# Side-chain swaps in a minibinder against the carbon monoxide dehydrogenase small chain

The target is the small chain of carbon monoxide dehydrogenase.

Target sequence: MTKREVTFTLNGRPVTYLVEPRTTLLRALREHGVTSVKRGCEEGECGTCTVLLDGIPVKSCTLLALEVEGKAVLTVEGLVSKDGKLHPVQQAFIEGGGIQCGFCTPGMVLTAYALLSENPDPTEDDIRRALAGNLCRCTGYSGIFRSVKRAAELLKEGAGCCNS

Starting binder sequence: GKKITDEDIEEYIKEHSIMRHVLSVYRLYRDKEKIERKLRKIAEKYGVDLDFVRFMYKNNEDVERFKHSMSKEFIRMLQQQ

Predicted starting complex, target first:
Amino acid sequence: MTKREVTFTLNGRPVTYLVEPRTTLLRALREHGVTSVKRGCEEGECGTCTVLLDGIPVKSCTLLALEVEGKAVLTVEGLVSKDGKLHPVQQAFIEGGGIQCGFCTPGMVLTAYALLSENPDPTEDDIRRALAGNLCRCTGYSGIFRSVKRAAELLKEGAGCCNS
Amino acid sequence: GKKITDEDIEEYIKEHSIMRHVLSVYRLYRDKEKIERKLRKIAEKYGVDLDFVRFMYKNNEDVERFKHSMSKEFIRMLQQQ
């Protein structure tokens, strides 16, 4: 198949990739050096490859790279501030014990980020529903639930300094 | 034999995108009015019946299993080509 250009925003910056129509977003990102997006099952099962597409968690291994034309992709690199500070959601996963291995954590963090953007006070059922697509073999979900609740607290503390 | 065409890829993208968006509404939103607005936007964007989009939302577990099976099979066939 003939390669095609796909132009999209990656972590706030425009990029253009040259891809075959069969190339998944996961493969395209990793081939261009975005290795925080982890290669897991590549069958849409585990969710290790999760990124945000226009703010929505997607399994990049089942998305074709062509699908992101004109859209915004966010990876965990995009959460880190310019001065290297971790995002509060990332900090919460460290504090809550949600980080045990490097494979599932980026996807979990991004999914939590998306959830908390729409639901700042999630119940455990809300968290379970949002995380249904992200499997973690390294930790029990109790640490992940704890980390998401801690992230919500940290975001409220930051929001409280200015308004609300 | 049979090769995956550009039309097959476009159909996969459309079907996969519809299901993905419906499932994300189920996963991320709790406000009933916001949910309805999001489902209407999906129906409008892809030119599909709103009642069918609502049906998918109501039957999200079946949609999840179908999306998983469909995407696994399609990506496997694409990688073999």

All structures and outcomes described here are computed predictions about the binding interface, and none has been measured.

## Helices 1 and 4 around target Leu64 and Glu67

The first variant combines Y12D, H21F and L78I. In the starting binder, Tyr12 hydrogen-bonds to the backbone of target Thr62 and rests against Leu64, His21 grazes target Ile56, and Leu78 lies against target Arg22 and Leu64. The model suggests that these swaps leave affinity far lower than before. The variant cannot be placed reliably on the target. A carboxylate beside Leu64 is a plausible cost, although the swaps cannot be judged separately.

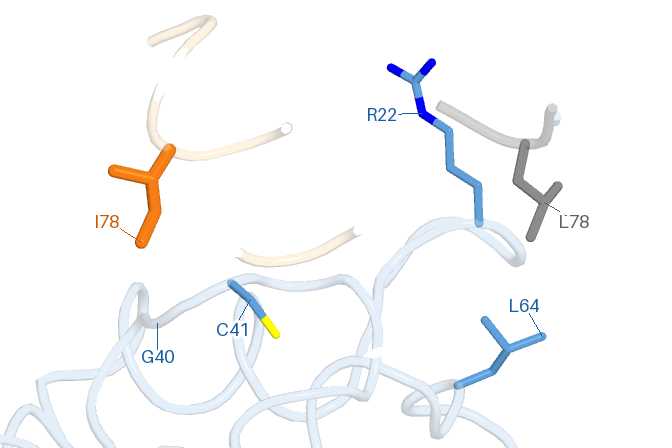
L78I is overlaid on the parent pose near target Arg22 and Leu64, with the old side chain in gray, the new one in orange and target residues in blue. The close-ups each come from a single predicted structure, whose polar contacts are dashed; a bond that most other predictions lack is treated as absent in the text.

The swap R20Y replaces a helix 1 arginine that contacts target Val58 and Leu63 and forms a salt bridge with Glu67. Predicted affinity goes up, and this variant becomes the parent sequence. Tyr20 keeps the Val58 contact and gives up the others, while binder Arg30 loses its salt bridge to target Asp125. An aromatic ring may suit this largely nonpolar patch better than a charged group, but the contacts alone do not explain the gain.

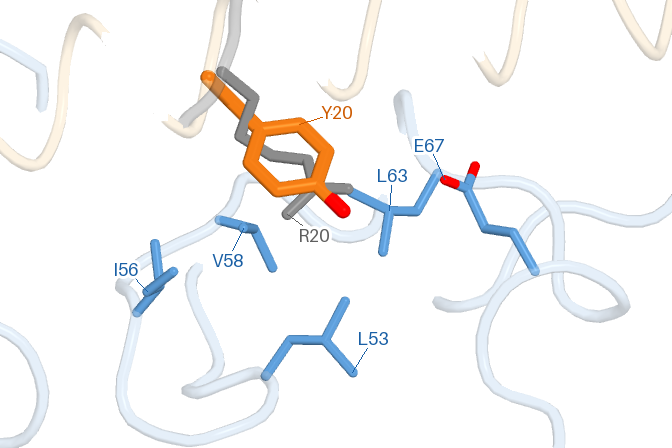
R20Y is shown with target Leu53, Ile56, Val58, Leu63 and Glu67.

The next variant carries Y26R, E64L and L78R. Binder Tyr26 leans on target Arg129, binder Glu64 brushes target Lys59, and binder Leu78 meets target Arg22 and Leu64. The computed result for binding is a large loss relative to the parent sequence. Arg26 hydrogen-bonds to Arg129 through its backbone, and the new leucine finds no lasting partner. Arg78 pairs with target Glu42 but leaves Leu64 and approaches the like charge of target Arg27. That repulsion and the lost packing may outweigh new hydrogen bonds from the binder's own Arg27 to target Ala130 and Asn134.

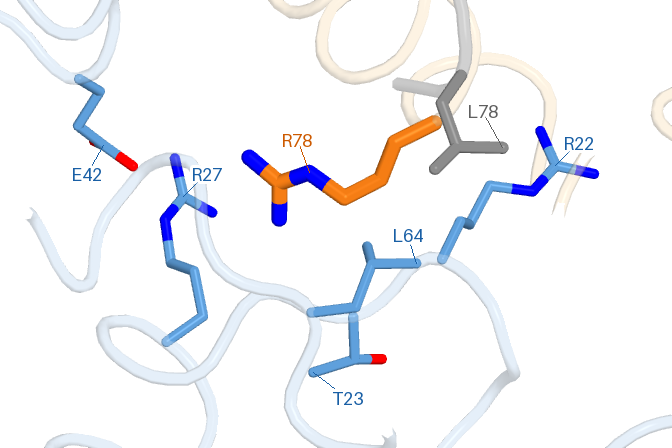
L78R is shown with target Arg22, Arg27, Glu42 and Leu64.

Another variant joins I13K, Y26E and Q79Y. Binder Ile13 sits against target Leu64 and Glu67, Tyr26 contacts target Arg129, and Gln79 in helix 4 hydrogen-bonds to the backbone of target Arg22. The model puts affinity far below that of the parent sequence and finds no dependable binding arrangement. Placing charges at positions used for packing could be responsible, though no individual swap is isolated.

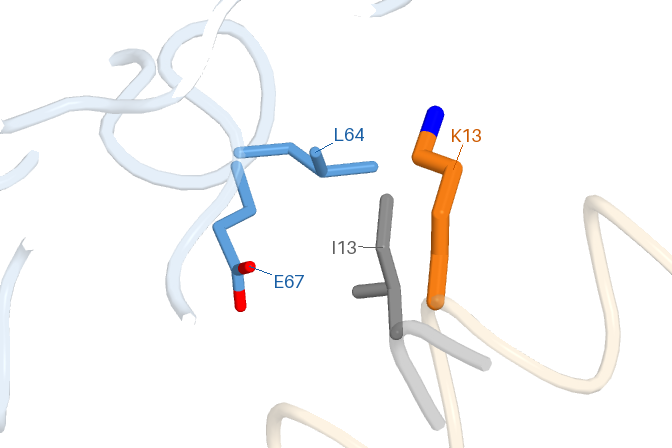
I13K is overlaid on the parent pose beside target Leu64 and Glu67.

## Charged surfaces at target Glu43, Glu118, Asp126 and Arg4

K72R changes a helix 4 lysine that lies along target Glu43 and forms a salt bridge with it. Predicted affinity is essentially flat, and the swap is not carried forward. Arg72 reproduces both the packing and the ion pair, which suggests that either basic group serves this glutamate about equally.

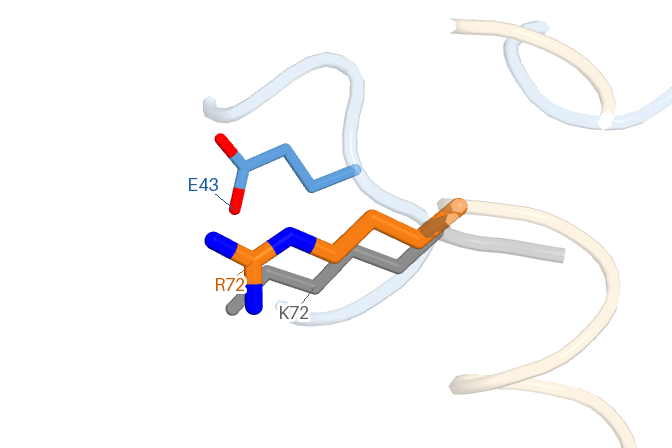
K72R is shown beside target Glu43.

Y29M alters the loop after helix 1, where the binder's tyrosine rests on target Glu118. In modelled binding, the result is a large loss against the parent sequence. The complex is too uncertain for contacts to be assigned to Met29. A flexible thioether may be unable to replace the broad, rigid ring, either as a surface for Glu118 or as a support for the loop.

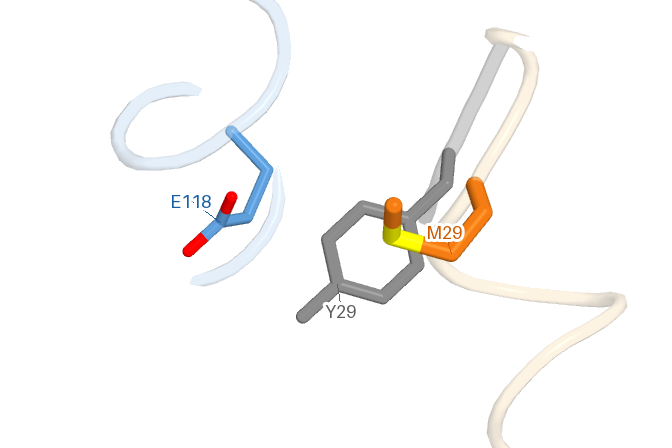
Y29M is overlaid on the parent pose next to target Glu118.

S24G, R30K and K72N are made together. Binder Ser24 contacts target Ile56, and Lys72 pairs with target Glu43. Binder Arg30, in the loop, forms a salt bridge with target Asp126 but also lies near the positive charge of Arg129. The model suggests that the combination leaves affinity higher than before, and all three swaps join R20Y in the parent sequence.

Gly24 only skims Ile56, Lys30 keeps the Asp126 salt bridge without the close approach to Arg129, and Asn72 hydrogen-bonds to the backbone of Glu43. Binder Arg27 also shifts from target Arg129 to Pro57 and forms hydrogen bonds with Asn134 and the backbone of Ala130. Reduced repulsion and a better seating of helix 1 are reasonable explanations, but the credit belongs to the set.

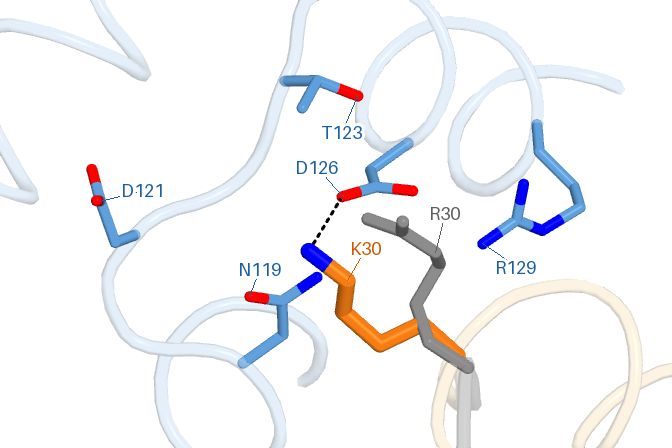
R30K is shown with target Asn119, Thr123, Asp126 and Arg129.

D6E lengthens an acidic side chain early in helix 1 that pairs with target Arg4. Computed affinity holds about level, so the parent sequence keeps Asp6. Glu6 makes the same salt bridge, presumably because the flexible arginine can accommodate an extra methylene group in its partner.

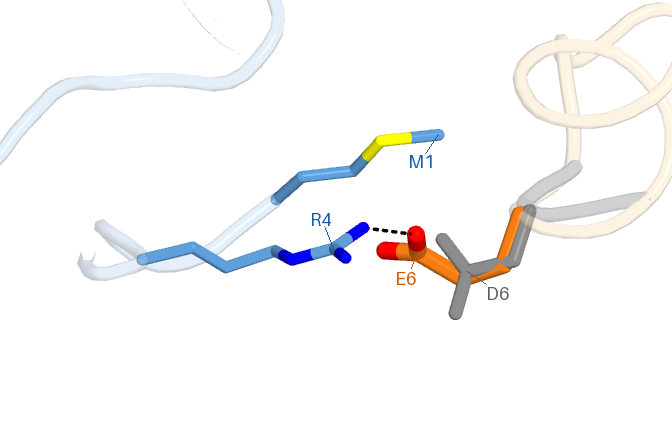
D6E is shown with target Met1 and Arg4.

K34R replaces the helix 2 lysine that forms a salt bridge with target Glu118. The predicted result is a large loss of binding relative to the parent sequence. No trustworthy pose emerges, so contacts cannot explain the change. Since the charge is conserved, the bulk or geometry of the guanidinium group may be at fault.

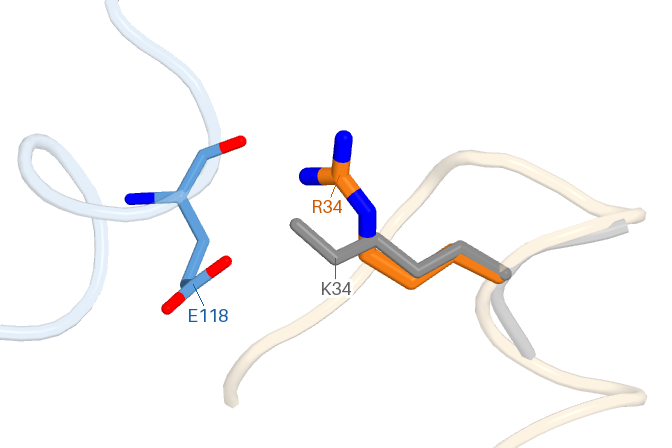
K34R is overlaid on the parent pose beside target Glu118.

## Helix 4 around target Gly44 and Thr62

H68D removes a binder histidine that hydrogen-bonds to the backbone of target Glu43 and lies over Gly44 and Glu45. According to the model, affinity stays about where it was, and His68 is retained. Asp68 still touches Gly44 and gains a salt bridge to target Lys59, while binder Arg27 regains contact with target Arg129. The new ion pair may compensate for the lost hydrogen bond.

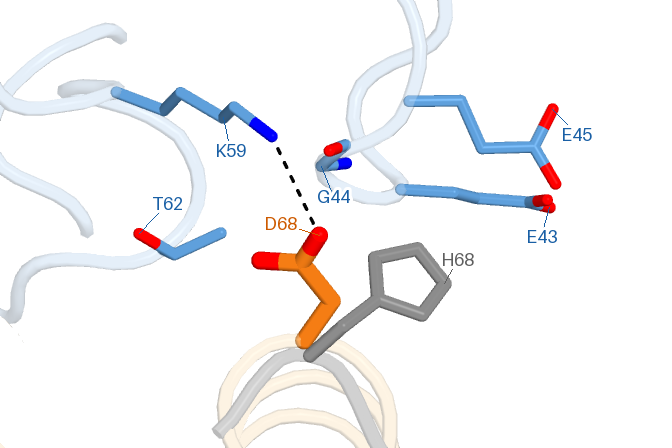
H68D is shown with target Glu43, Gly44, Glu45 and Lys59.

I75V shortens a binder side chain that rests against target Thr24 and Thr62. Predicted affinity is little changed, and the parent sequence stays as it is. Val75 makes only glancing contact with target Thr24 and Leu64, so close packing at this position appears to contribute little.

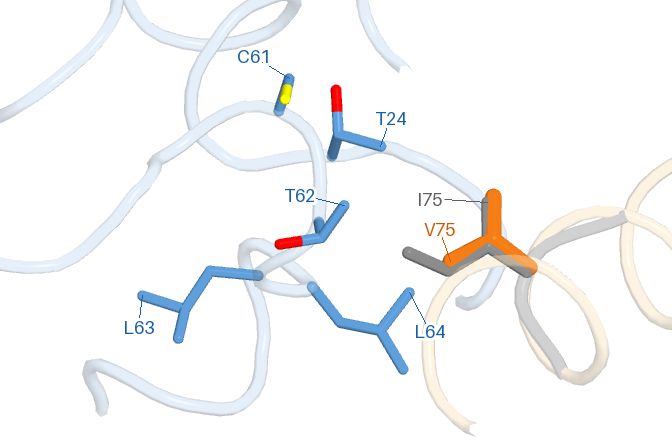
I75V is shown with target Thr24, Thr62 and Leu64.

The next variant combines Y20D, S71Y and L78D. In the current parent sequence, Tyr20 lies against target Leu53 and Val58 and hydrogen-bonds to Lys71. Binder Ser71 just reaches target Thr62, and Leu78 contacts target Arg22 and Leu64. Computed binding shows a loss relative to the parent sequence.

Asp20 keeps the Val58 contact but sits near the like charge of target Glu67. Tyr71 settles against target Glu43 and Thr62, and Asp78 trades the Leu64 contact for a salt bridge to Arg22. Binder His16 moves from target Glu67 to Thr62, and Asn72 loses its hydrogen bond. Repulsion and reduced nonpolar contact may together outweigh the additions.

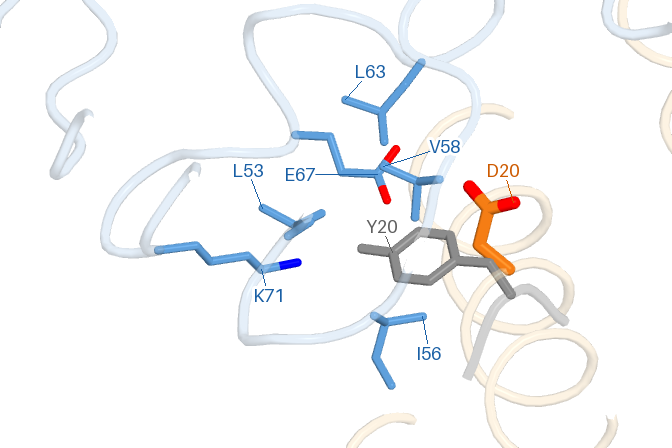
Y20D is shown with target Leu53, Val58, Glu67 and Lys71.

## Helix 1 along target Pro57 and Arg129

Y26E is now made alone. The parent's Tyr26 lies against target Arg129 and hydrogen-bonds to it through the binder backbone. The model suggests that the swap leaves affinity far lower than before, with no well-defined complex. Although glutamate could in principle pair with Arg129, the ring's packing surface seems to matter more than complementary charge. This reading also fits both earlier variants that replace Tyr26.

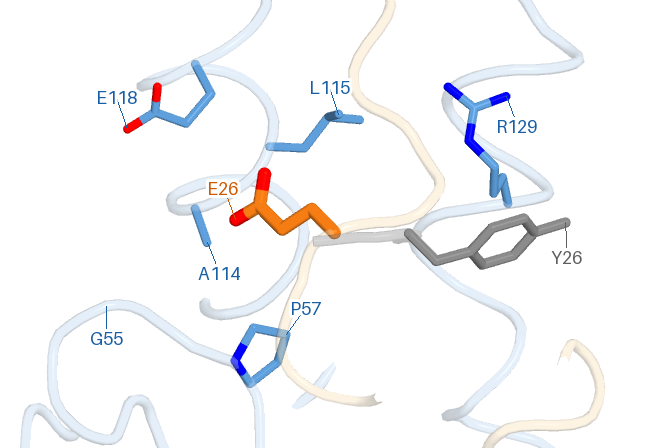
Y26E is overlaid on the parent pose with target Pro57, Leu115, Glu118 and Arg129.

Y12F, R27V and H68S are tested as a group. Binder Tyr12 and His68 hydrogen-bond to the target backbone at Thr62 and Glu43, respectively. Binder Arg27 stretches across target Pro57, Ala130 and Gly133, bonding to Asn134 and the Ala130 backbone. Predicted affinity falls sharply, and the binder's placement becomes uncertain. Phenylalanine lacks the tyrosine hydroxyl, and valine has neither the reach nor the donors of arginine. Because His68 tolerates aspartate, the other two swaps are the likelier causes, although serine is not tested alone.

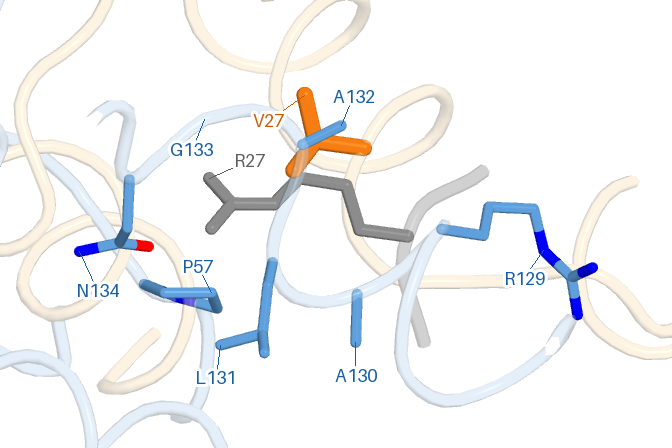
R27V is overlaid on the parent pose with target Pro57, Ala130, Gly133 and Asn134.

Another variant carries Y20W, G24V and K34G. Binder Tyr20 engages target Leu53, Val58 and Lys71, Gly24 lightly touches target Ile56, and Lys34 pairs with target Glu118. The modelled result is a large loss of binding against the parent sequence.

Trp20 spreads over target Leu53, Ile56, Val58 and Lys71 and hydrogen-bonds to Asp54, while Val24 presses on Ile56. Gly34, however, has no stable partner, and binder His16, His21 and Arg27 lose their packing against target Glu67, Ile56 and Pro57, respectively. The missing salt bridge or crowding by the larger residues may cancel the benefit of the added surface.

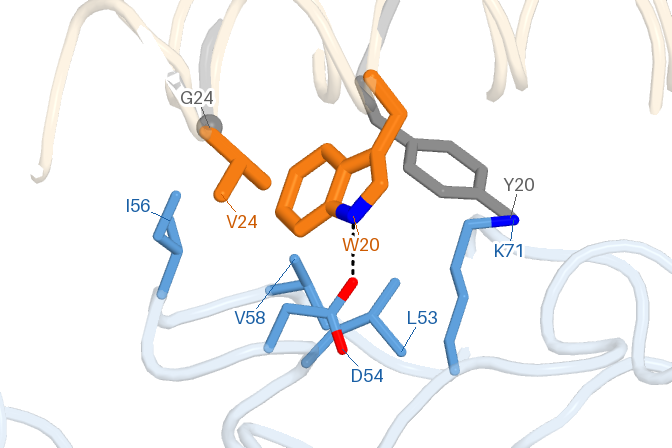
Y20W and G24V are shown with target Leu53, Asp54, Ile56, Val58 and Lys71, with the parent binder overlaid on the variant's pose.

I13V, Y26S and L28A each shrink a helix 1 side chain. Ile13 touches target Glu67, Tyr26 lies against target Arg129, and Leu28 fits among target Pro57, Ala114 and Leu115. The model indicates much lower affinity than for the parent sequence. Val13 keeps its contact, but Ser26 has no persistent partner and Ala28 touches target Glu118 instead of the nonpolar patch. Binder Arg27 also loses hold of Pro57 and Ala130. The loss probably reflects weaker packing across positions 26 to 28.

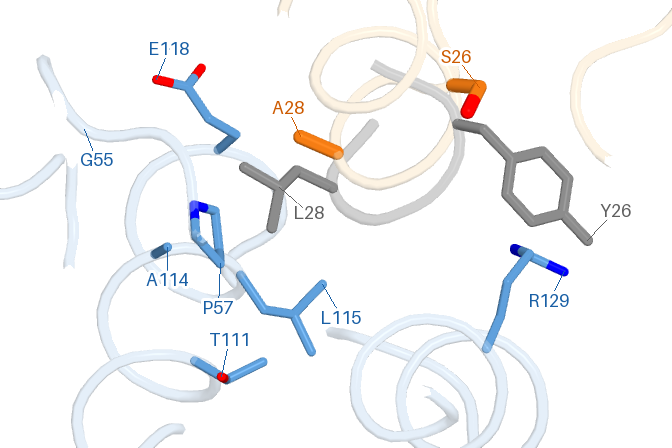
L28A and Y26S are shown with target Pro57, Ala114, Leu115, Glu118 and Arg129.

## The interface as a whole

The best design carries R20Y, S24G, R30K and K72N. Its predicted binding is far better than that of the starting binder, and its interface is modelled with confidence.

Final binder sequence: GKKITDEDIEEYIKEHSIMYHVLGVYRLYKDKEKIERKLRKIAEKYGVDLDFVRFMYKNNEDVERFKHSMSNEFIRMLQQQ

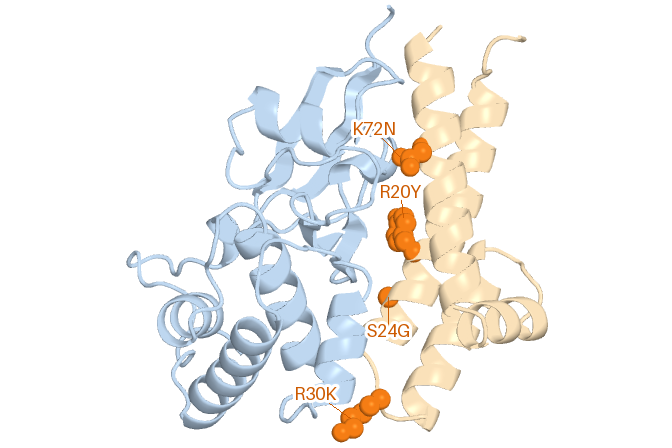
The final complex is shown with the target in pale blue, the binder in pale orange and the side chains that differ from the start as orange spheres.

The predictions favor a binder with tyrosine at position 20 against target Leu53 and Val58, at position 26 against Arg129 and at position 29 against Glu118, together with lysine at position 34 to pair with that glutamate. Single swaps support each of these choices. Combined swaps give less direct support to Tyr12 and Arg27 as hydrogen-bond partners for the target backbone, to Leu28 and Leu78 for nonpolar packing, and to Gly24, Lys30 and Asn72 as a set. There is more latitude at binder positions 6, 68, 72 and 75, where the single swaps tested leave predicted affinity about the same.

The predictions disfavor replacing the binder's packing rings and leucines with charged or small side chains, even when an opposite charge lies nearby on the target. They also caution against treating lysine and arginine as interchangeable, since the exchange that is neutral opposite target Glu43 is very costly opposite Glu118.